Designing a minibinder against a Bacteroidota cyclic nucleotide-binding protein

The binder covers a mostly helical surface of a cyclic nucleotide-binding protein from Bacteroidota, where phenylalanines, leucines and methionines lie among charged and polar side chains. It is a 64-residue minibinder that meets this surface with two helices. All structures and binding effects here are computed, and would need experiments to confirm them.

Target sequence: MKQLHECISENIQIIKDDLSEIISKFQFRDLKKGEYLLMSGNKCREMAFIESGYLRMFDLADGKEITLWIGSNSSFITSLSSFVFETPNYWNIQAVTDCKLLVISRQAHFELLKRFPKWMEFDNLLLARSFALLEQSMFSQLHTTAQQRYQVLFEENPAIFNHVPLQHIASMLGIMPETLSRLRKNLSRPIS

Starting binder sequence: MMTEEEKKEEYEFKKYYFDKLLSFAVDRIEELIKNGTDPEIVKEQISFLIKFIIVLAEIFFPSN

A model of the two together, with the target as the first chain:
């Protein structure tokens, strides 16, 4: 739970005893590559922190997988609308690699919000980040080139290319795997 | 089996999230009106944010 402790304490000022109690509400959960944390049609009753591995969040539209996001270590992942508002869930969350997760139930999360103003402060940061990612995802694909989207991803999370199959990365970027392969070859070659 | 107090607390938390998400969208619209430079891009961004607000309203005030 060291990574979870660091993630929270780096973003809010919180006393040790309160942080320890918050962390105690999380439970370890291992997923094998290909296993699902959440399947479409099932209510989302958990929020997960990724200690290690990669999870992809995707939906099916007209038989095609549309990848919203690929989460990596030290990130939180959930189907936010279903988790908070209990709306129907359309998202799948699947392990792309073997994953070690820390999960908190919806009920435990709401009990922490009631008891710890600092947990509410941290949750606000997660919510703001989720909103910004949604806006950026929806807007970026309308106004950027494949090369621009690749460059941003490479700069922000270069390790993804070593651990996640190319087809899932390409799906998240809204391009064909062949296009992504060409971009990687052309743009990652050193000149000198 | 939720008590009436638990139902009220859960509603207050859902309303809190609704209010926060609404404020993010409204603040973003105000920023775009004030600072946006390309009218066509600004119109598209604001259109998305208005649709986001409509979806929030449908979640919190569902049709029949």
């Amino acid at each position: 739970m060291k990574q979870l402790h660091e993630c929270i304490s780096e973003n809010i000022q919180i006393i040790k005893d309160d942080l320890s109690e918050i962390i105690s509400k999380f439970q370890f959960r291992d997923l094998k590559k290909g296993e699902y944390l959440l399947m479409s049609g099932n209510k989302c009753r958990e929020m997960a922190f990724i200690e290690s591995g990669y999870l992809r969040m995707f939906d099916l539209a007209d038989g095609k997988e549309i990848t919203l996001w690929i989460g990596s270590n030290s990130s939180f992942i959930t189907s936010l609308s279903s988790f908070v508002f209990e709306t129907p869930n359309y998202w799948n969350i699947q392990a792309v690699t073997d994953c070690k997760l820390l999960v908190i139930s919806r009920q435990a999360h709401f009990e922490l919000l009631k008891r710890f103003p600092k947990w509410m402060e941290f949750d606000n940061l997660l919510l703001a980040r989720s909103f910004a990612l949604l806006e950026q995802s929806m807007f970026s694909q309308l106004h950027t080139t494949a090369q621009q989207r690749y460059q941003v991803l490479f700069e922000e999370n270069p390790a993804i290319f070593n651990h996640v199959p190319l087809q899932h990365i390409a799906s998240m970027l809204g391009i064909m795997p062949e296009t992504l392969s060409r971009l990687r070859k052309n743009l990652s070659r050193p000149i000198s | 089996m939720m008590t009436e107090e638990e139902k009220k607390e859960e509603y207050e938390f859902k309303k809190y999230y609704f209010d926060k998400l609404l404020s993010f969208a409204v603040d973003r619209i105000e920023e775009l009106i004030k600072n946006g430079t390309d009218p066509e891009i600004v119109k598209e961004q604001i259109s998305f944010l208005i649709k986001f607000i409509i979806v929030l309203a449908e979640i919190f005030f569902p049709s029949n």

Each mutant is made from and compared with the reference, meaning the best design so far.

1. Q: Gln45, in the binder's second helix, rests against target Phe139. What does Gln45Ile do to the interaction? A: It is predicted to loosen it greatly, and no reliable bound arrangement emerges. This position may suit a long, flexible side chain with a polar tip better than a branched hydrocarbon. Gln45 stays.

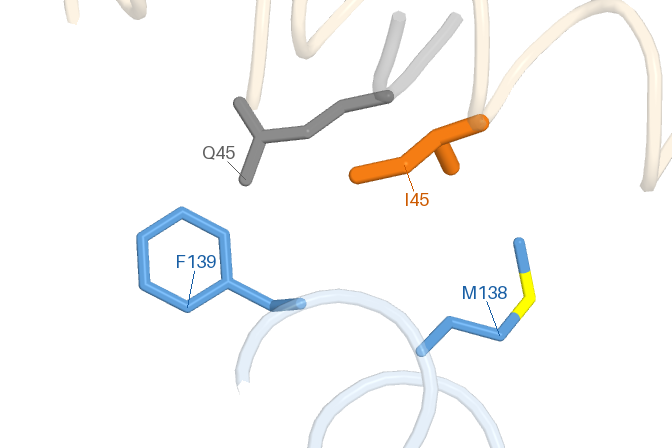
Gln45Ile beside target Met138 and Phe139, with the old side chain gray, the new one orange and target residues blue. Only one of the repeated predictions is pictured each time, with dashes for its possible hydrogen bonds; a bond that most other predictions lack is treated as absent in the text.

2. Q: Next door, binder Ile46 makes no lasting contact with the target. Does Ile46Val make the binder stickier? A: No, it is predicted to be about equally sticky. Valine also stays clear of the target, so losing one carbon probably matters little. The reference is unchanged.

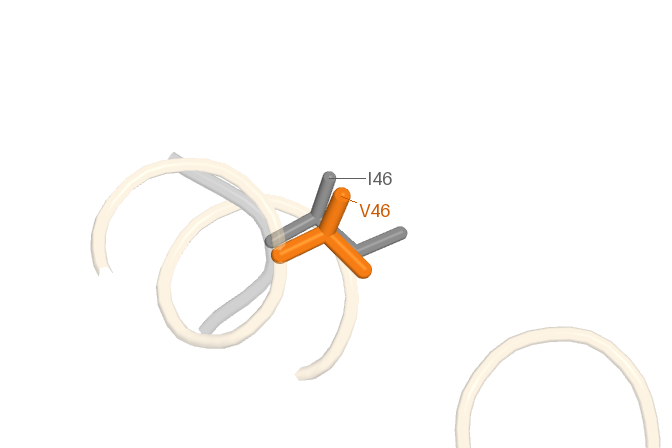
Ile46Val, with no target residue near enough to draw.

3. Q: Binder Phe13, in the first helix, touches target Phe110, Leu113 and Lys114, while Phe52, in the second, touches target Phe131 and Leu134. Is binding impaired by Phe13Leu with Phe52Tyr? A: Yes, predicted binding is impaired, and the pair is dropped. Tyr52 keeps both partners, but Leu13 loses target Leu113, and binder Leu21 loses target Leu127. Thinner packing or a hydroxyl in oily surroundings could be responsible, but the two mutations cannot be separated.

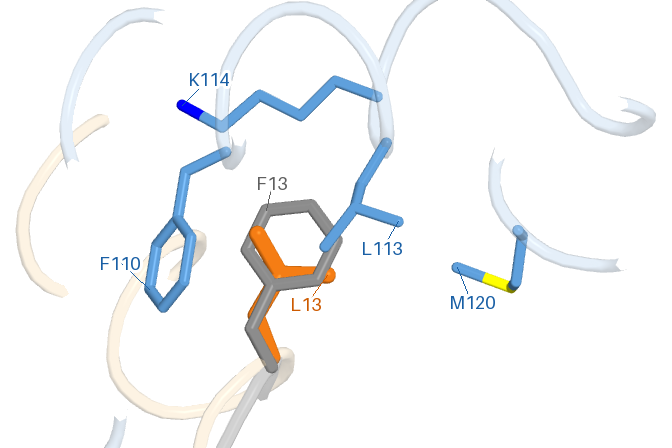
Phe13Leu with target Phe110, Leu113, Lys114 and Met120.

4. Q: Arg28, in the binder's first helix, lies against target Glu135 and forms a salt bridge with it. Does the Arg28Trp mutant hold on more tightly? A: Seemingly not; its predicted grip loosens sharply. The binder can no longer be placed with confidence, plausibly because a bulky, neutral ring cannot replace the charge pairing. Arg28 stays.

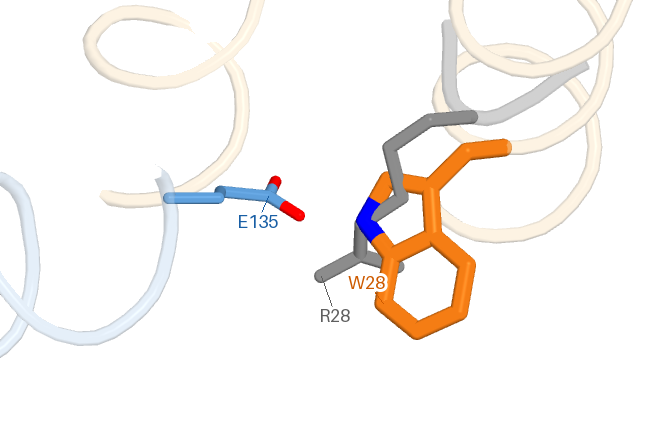
Arg28Trp overlaid on the reference pose, with target Glu135.

5. Q: Binder Phe13 meets target Phe110, Leu113 and Lys114, and second-helix Phe48 meets target Leu134, Glu135 and Met138. After Phe13Gln and Phe48Tyr, does the binder bind more or less avidly? A: Far less avidly, the prediction suggests, with no well-defined complex. Both mutations add polarity at largely hydrophobic contacts, which may be costly, though neither can be blamed alone. Both are discarded.

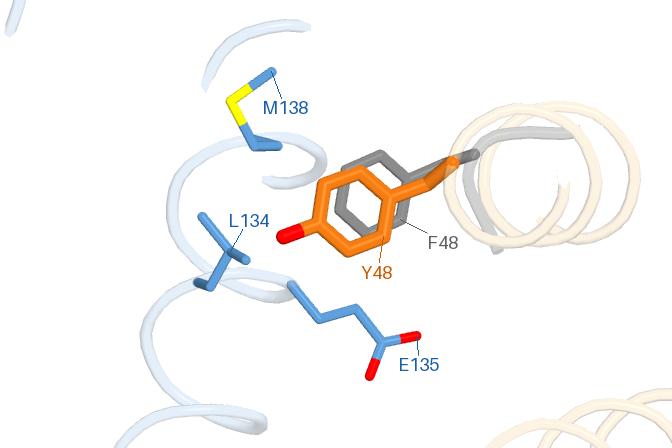
Phe48Tyr overlaid on the reference pose, with target Leu134, Glu135 and Met138.

6. Q: Ala25, in the binder's first helix, sits against target Phe131. What does Ala25Ile do to the interaction? A: It loosens the modelled interaction severely, leaving the binder's placement uncertain. Alanine fits where helices approach closely, and isoleucine probably needs more room than is available. Ala25 stays.

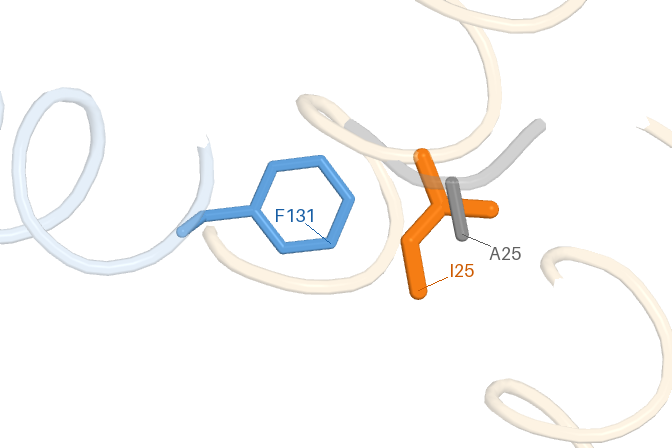
Ala25Ile beside target Phe131.

7. Q: On the binder, first-helix Lys20 only grazes target Asn124 and Leu127, and second-helix Ile41 touches target Phe139. Do Lys20Thr and Ile41Tyr make the binder stickier? A: No, computed stickiness is about the same. Thr20 settles against target Leu127, and Tyr41 reaches target His143 as well as Phe139. Target Phe85 trades binder Leu21 for Leu56. The added contacts bring no clear benefit, and the reference stands.

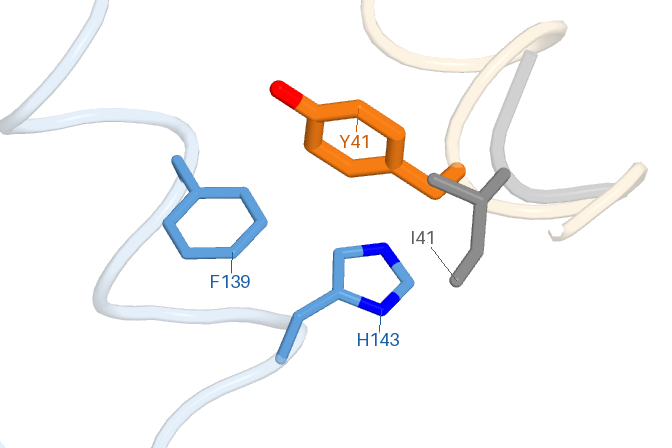
Ile41Tyr with target Phe139 and His143.

8. Q: Recall that binder Phe13 lies against target Phe110, Leu113 and Lys114. Is binding impaired by Phe13Ile? A: Not at all; predicted binding is enhanced, and this mutant becomes the reference. Ile13 keeps target Phe110 and Lys114, while binder Leu56 gains target Phe85. A compact hydrophobic residue may let the helices seat better. Leucine had the same two partners in mutant 3, so local contacts do not explain the difference, and that mutant also carried Phe52Tyr.

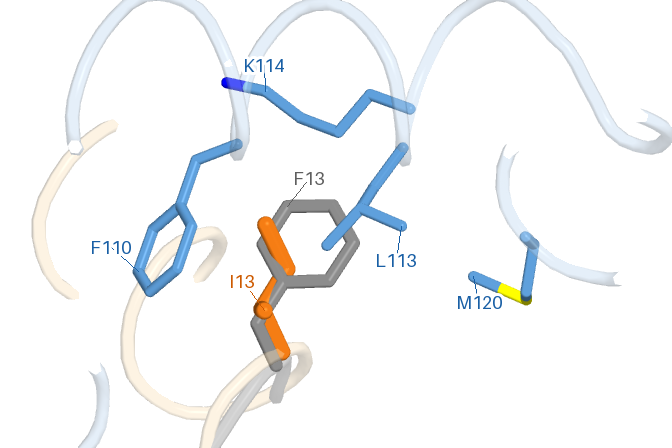
Phe13Ile with target Phe110, Leu113, Lys114 and Met120.

9. Q: Tyr17, in the binder's first helix, nestles among target Val84, Phe85, Leu113, Asp123 and Leu127, hydrogen bonding to His109 and Asp123. Binder Gln45 touches target Phe139. Does the mutant with Tyr17Trp and Gln45Phe hold on more tightly? A: Seemingly not; its computed grip is far looser, with no dependable pose. Tryptophan is larger and lacks tyrosine's hydroxyl, so it may fit poorly, but replacing Gln45 could also hurt, as in mutant 1. Neither is kept.

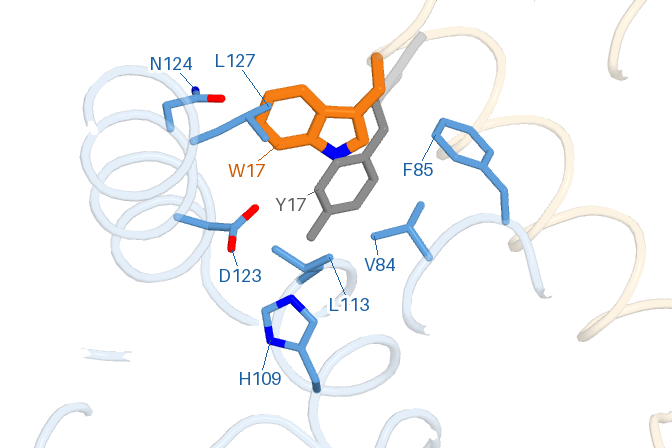
Tyr17Trp overlaid on the reference pose, with target Val84, Phe85, His109, Leu113, Asp123, Asn124 and Leu127.

10. Q: Lys14, in the binder's first helix, touches target Phe85 and forms a salt bridge with Glu86, close to the target's like-charged Arg106. After Lys14Leu, does the binder bind more or less avidly? A: Much less avidly, by prediction. Leucine contacts target Val84, Phe85 and Phe110, but the salt bridge is gone. That pairing apparently outweighs both the extra packing and the relief from repulsion. Lys14 stays.

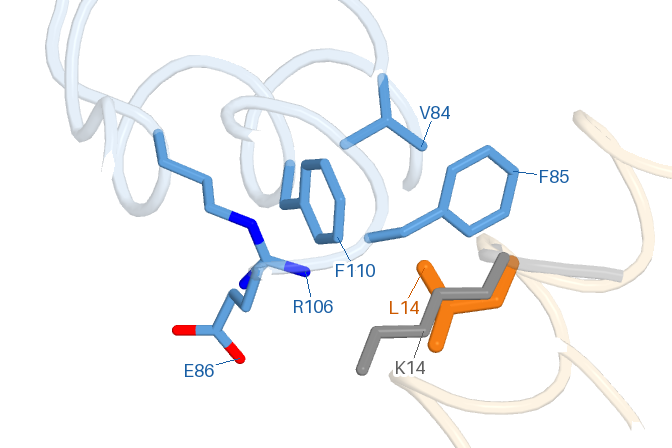
Lys14Leu with target Val84, Phe85, Glu86, Arg106 and Phe110.

11. Q: Binder Phe52 leans on target Phe131 and Leu134. What does Phe52Ser do to the interaction? A: It is expected to loosen it drastically, and no convincing complex forms in the model. Small, polar serine presumably cannot cover the oily patch as the ring does. Phe52 stays.

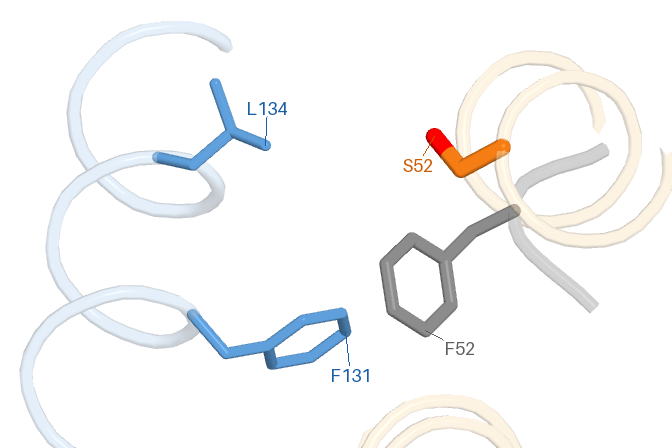
Phe52Ser with target Phe131 and Leu134.

12. Q: Leu49, in the binder's second helix, contacts target Phe131. Does Leu49Tyr make the binder stickier? A: Yes, it is predicted to be stickier, and this becomes the reference. Tyr49 spans target Phe131, Glu135 and Phe139 and hydrogen bonds to Glu135, so a ring with a polar tip seems to suit this mixed surface. Nearby, binder Arg28 gains target Phe131 and binder Phe48 gains target Phe139, while binder Ala25, Ile41 and Glu44 lose their respective links to target Phe131, Phe139 and His143.

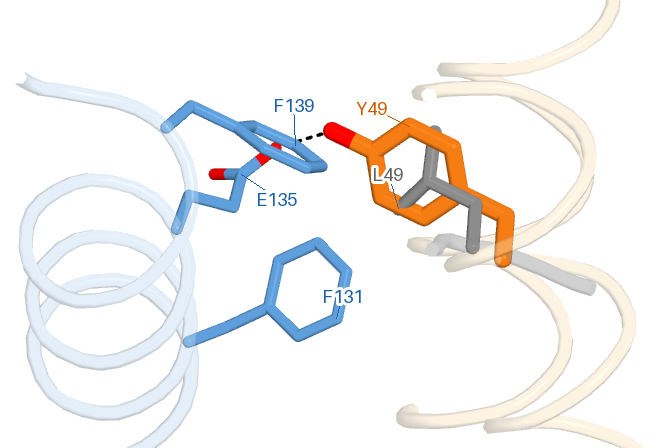
Leu49Tyr with target Phe131, Glu135 and Phe139.

13. Q: Binder Lys20 now rests on target Leu127, while binder Gln45 touches target Phe139 and hydrogen bonds to His143. Is binding impaired by Lys20Thr with Gln45Lys? A: Not at all; modelled binding is enhanced, and both join the reference. Each keeps its packing partner, but the hydrogen bond disappears and binder Leu21 leaves target Phe85. These contacts do not explain the gain, and neither mutation is tested alone.

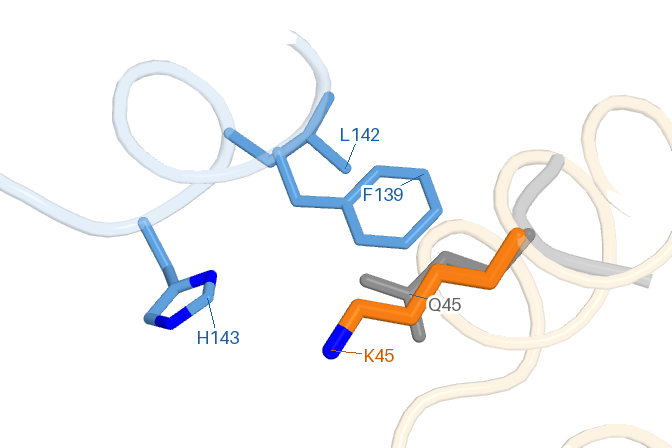
Gln45Lys with target Phe139, Leu142 and His143.

14. Q: Tyr16, in the binder's first helix, covers target Met120 and hydrogen bonds to Asn124. Does the Tyr16Asp mutant hold on more tightly? A: Seemingly not; its predicted grip loosens. Aspartate only brushes target Met120 and loses the hydrogen bond, probably because it is too short. Binder Leu21 regains target Phe85, apparently without making up the loss. Tyr16 stays.

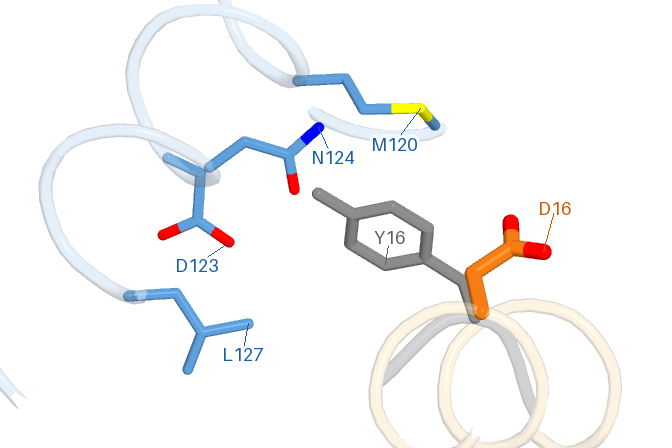
Tyr16Asp with target Met120, Asp123, Asn124 and Leu127.

15. Q: Binder Arg28 now lies against target Phe131 as well as its salt-bridge partner Glu135. After Arg28Pro, does the binder bind more or less avidly? A: Far less avidly, in the model. Proline makes no lasting target contact and may distort the helix. Binder Phe48 gains target Phe131 and Glu135, but binder Tyr16, Thr20 and Tyr49 lose their respective links to target Asn124, Leu127 and Phe139. As with tryptophan, the missing salt bridge probably contributes. Arg28 stays.

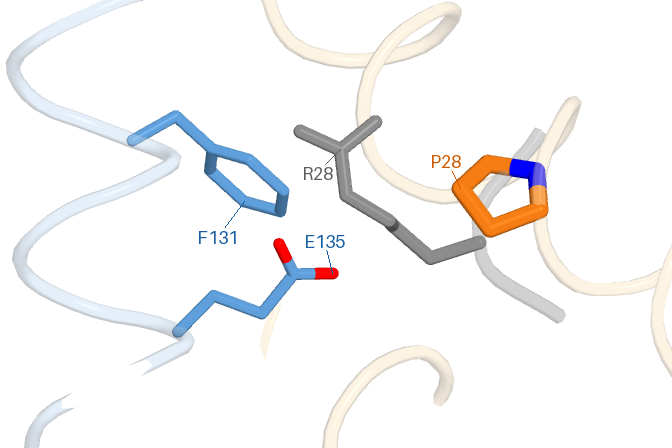
Arg28Pro with target Phe131 and Glu135.

The best design overall is mutant 13, which carries Phe13Ile, Lys20Thr, Gln45Lys and Leu49Tyr. It is predicted to bind far better than the starting binder, and its interface is modelled with confidence.

Final binder sequence: MMTEEEKKEEYEIKKYYFDTLLSFAVDRIEELIKNGTDPEIVKEKISFYIKFIIVLAEIFFPSN

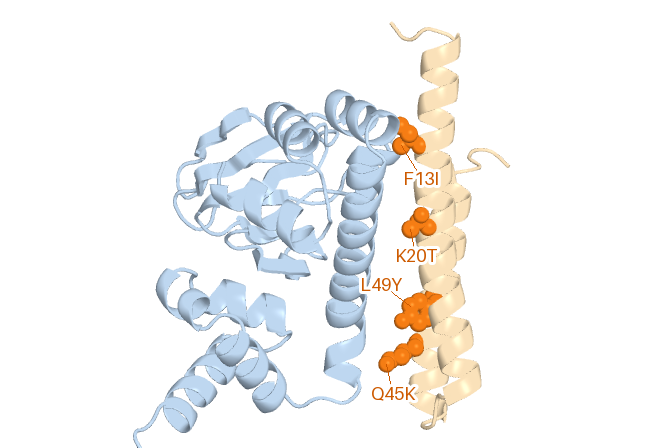
The whole final complex, with the target pale blue, the binder pale orange and the side chains that differ from the start as orange spheres.

So what does this target want? On the binder's first helix, the predictions favor positive charges at 14 and 28, paired with target Glu86 and Glu135. They also favor compact, hydrophobic isoleucine at 13, small alanine at 25, and tyrosine at 16 to reach target Met120 and Asn124. Binder Tyr17 and Phe24 make broad contacts, though their individual contributions are untested.

On the second helix, the predictions favor aromatic residues at 48, 49 and 52 over the target's surface from Phe131 to Phe139, with tyrosine at 49 bonding to target Glu135. Binder Lys45 is favored together with Thr20. The predictions argue against trading the salt bridges at 14 and 28 for nonpolar side chains, placing isoleucine at 25 or 45, and shrinking the rings at 16 or 52 to short polar groups.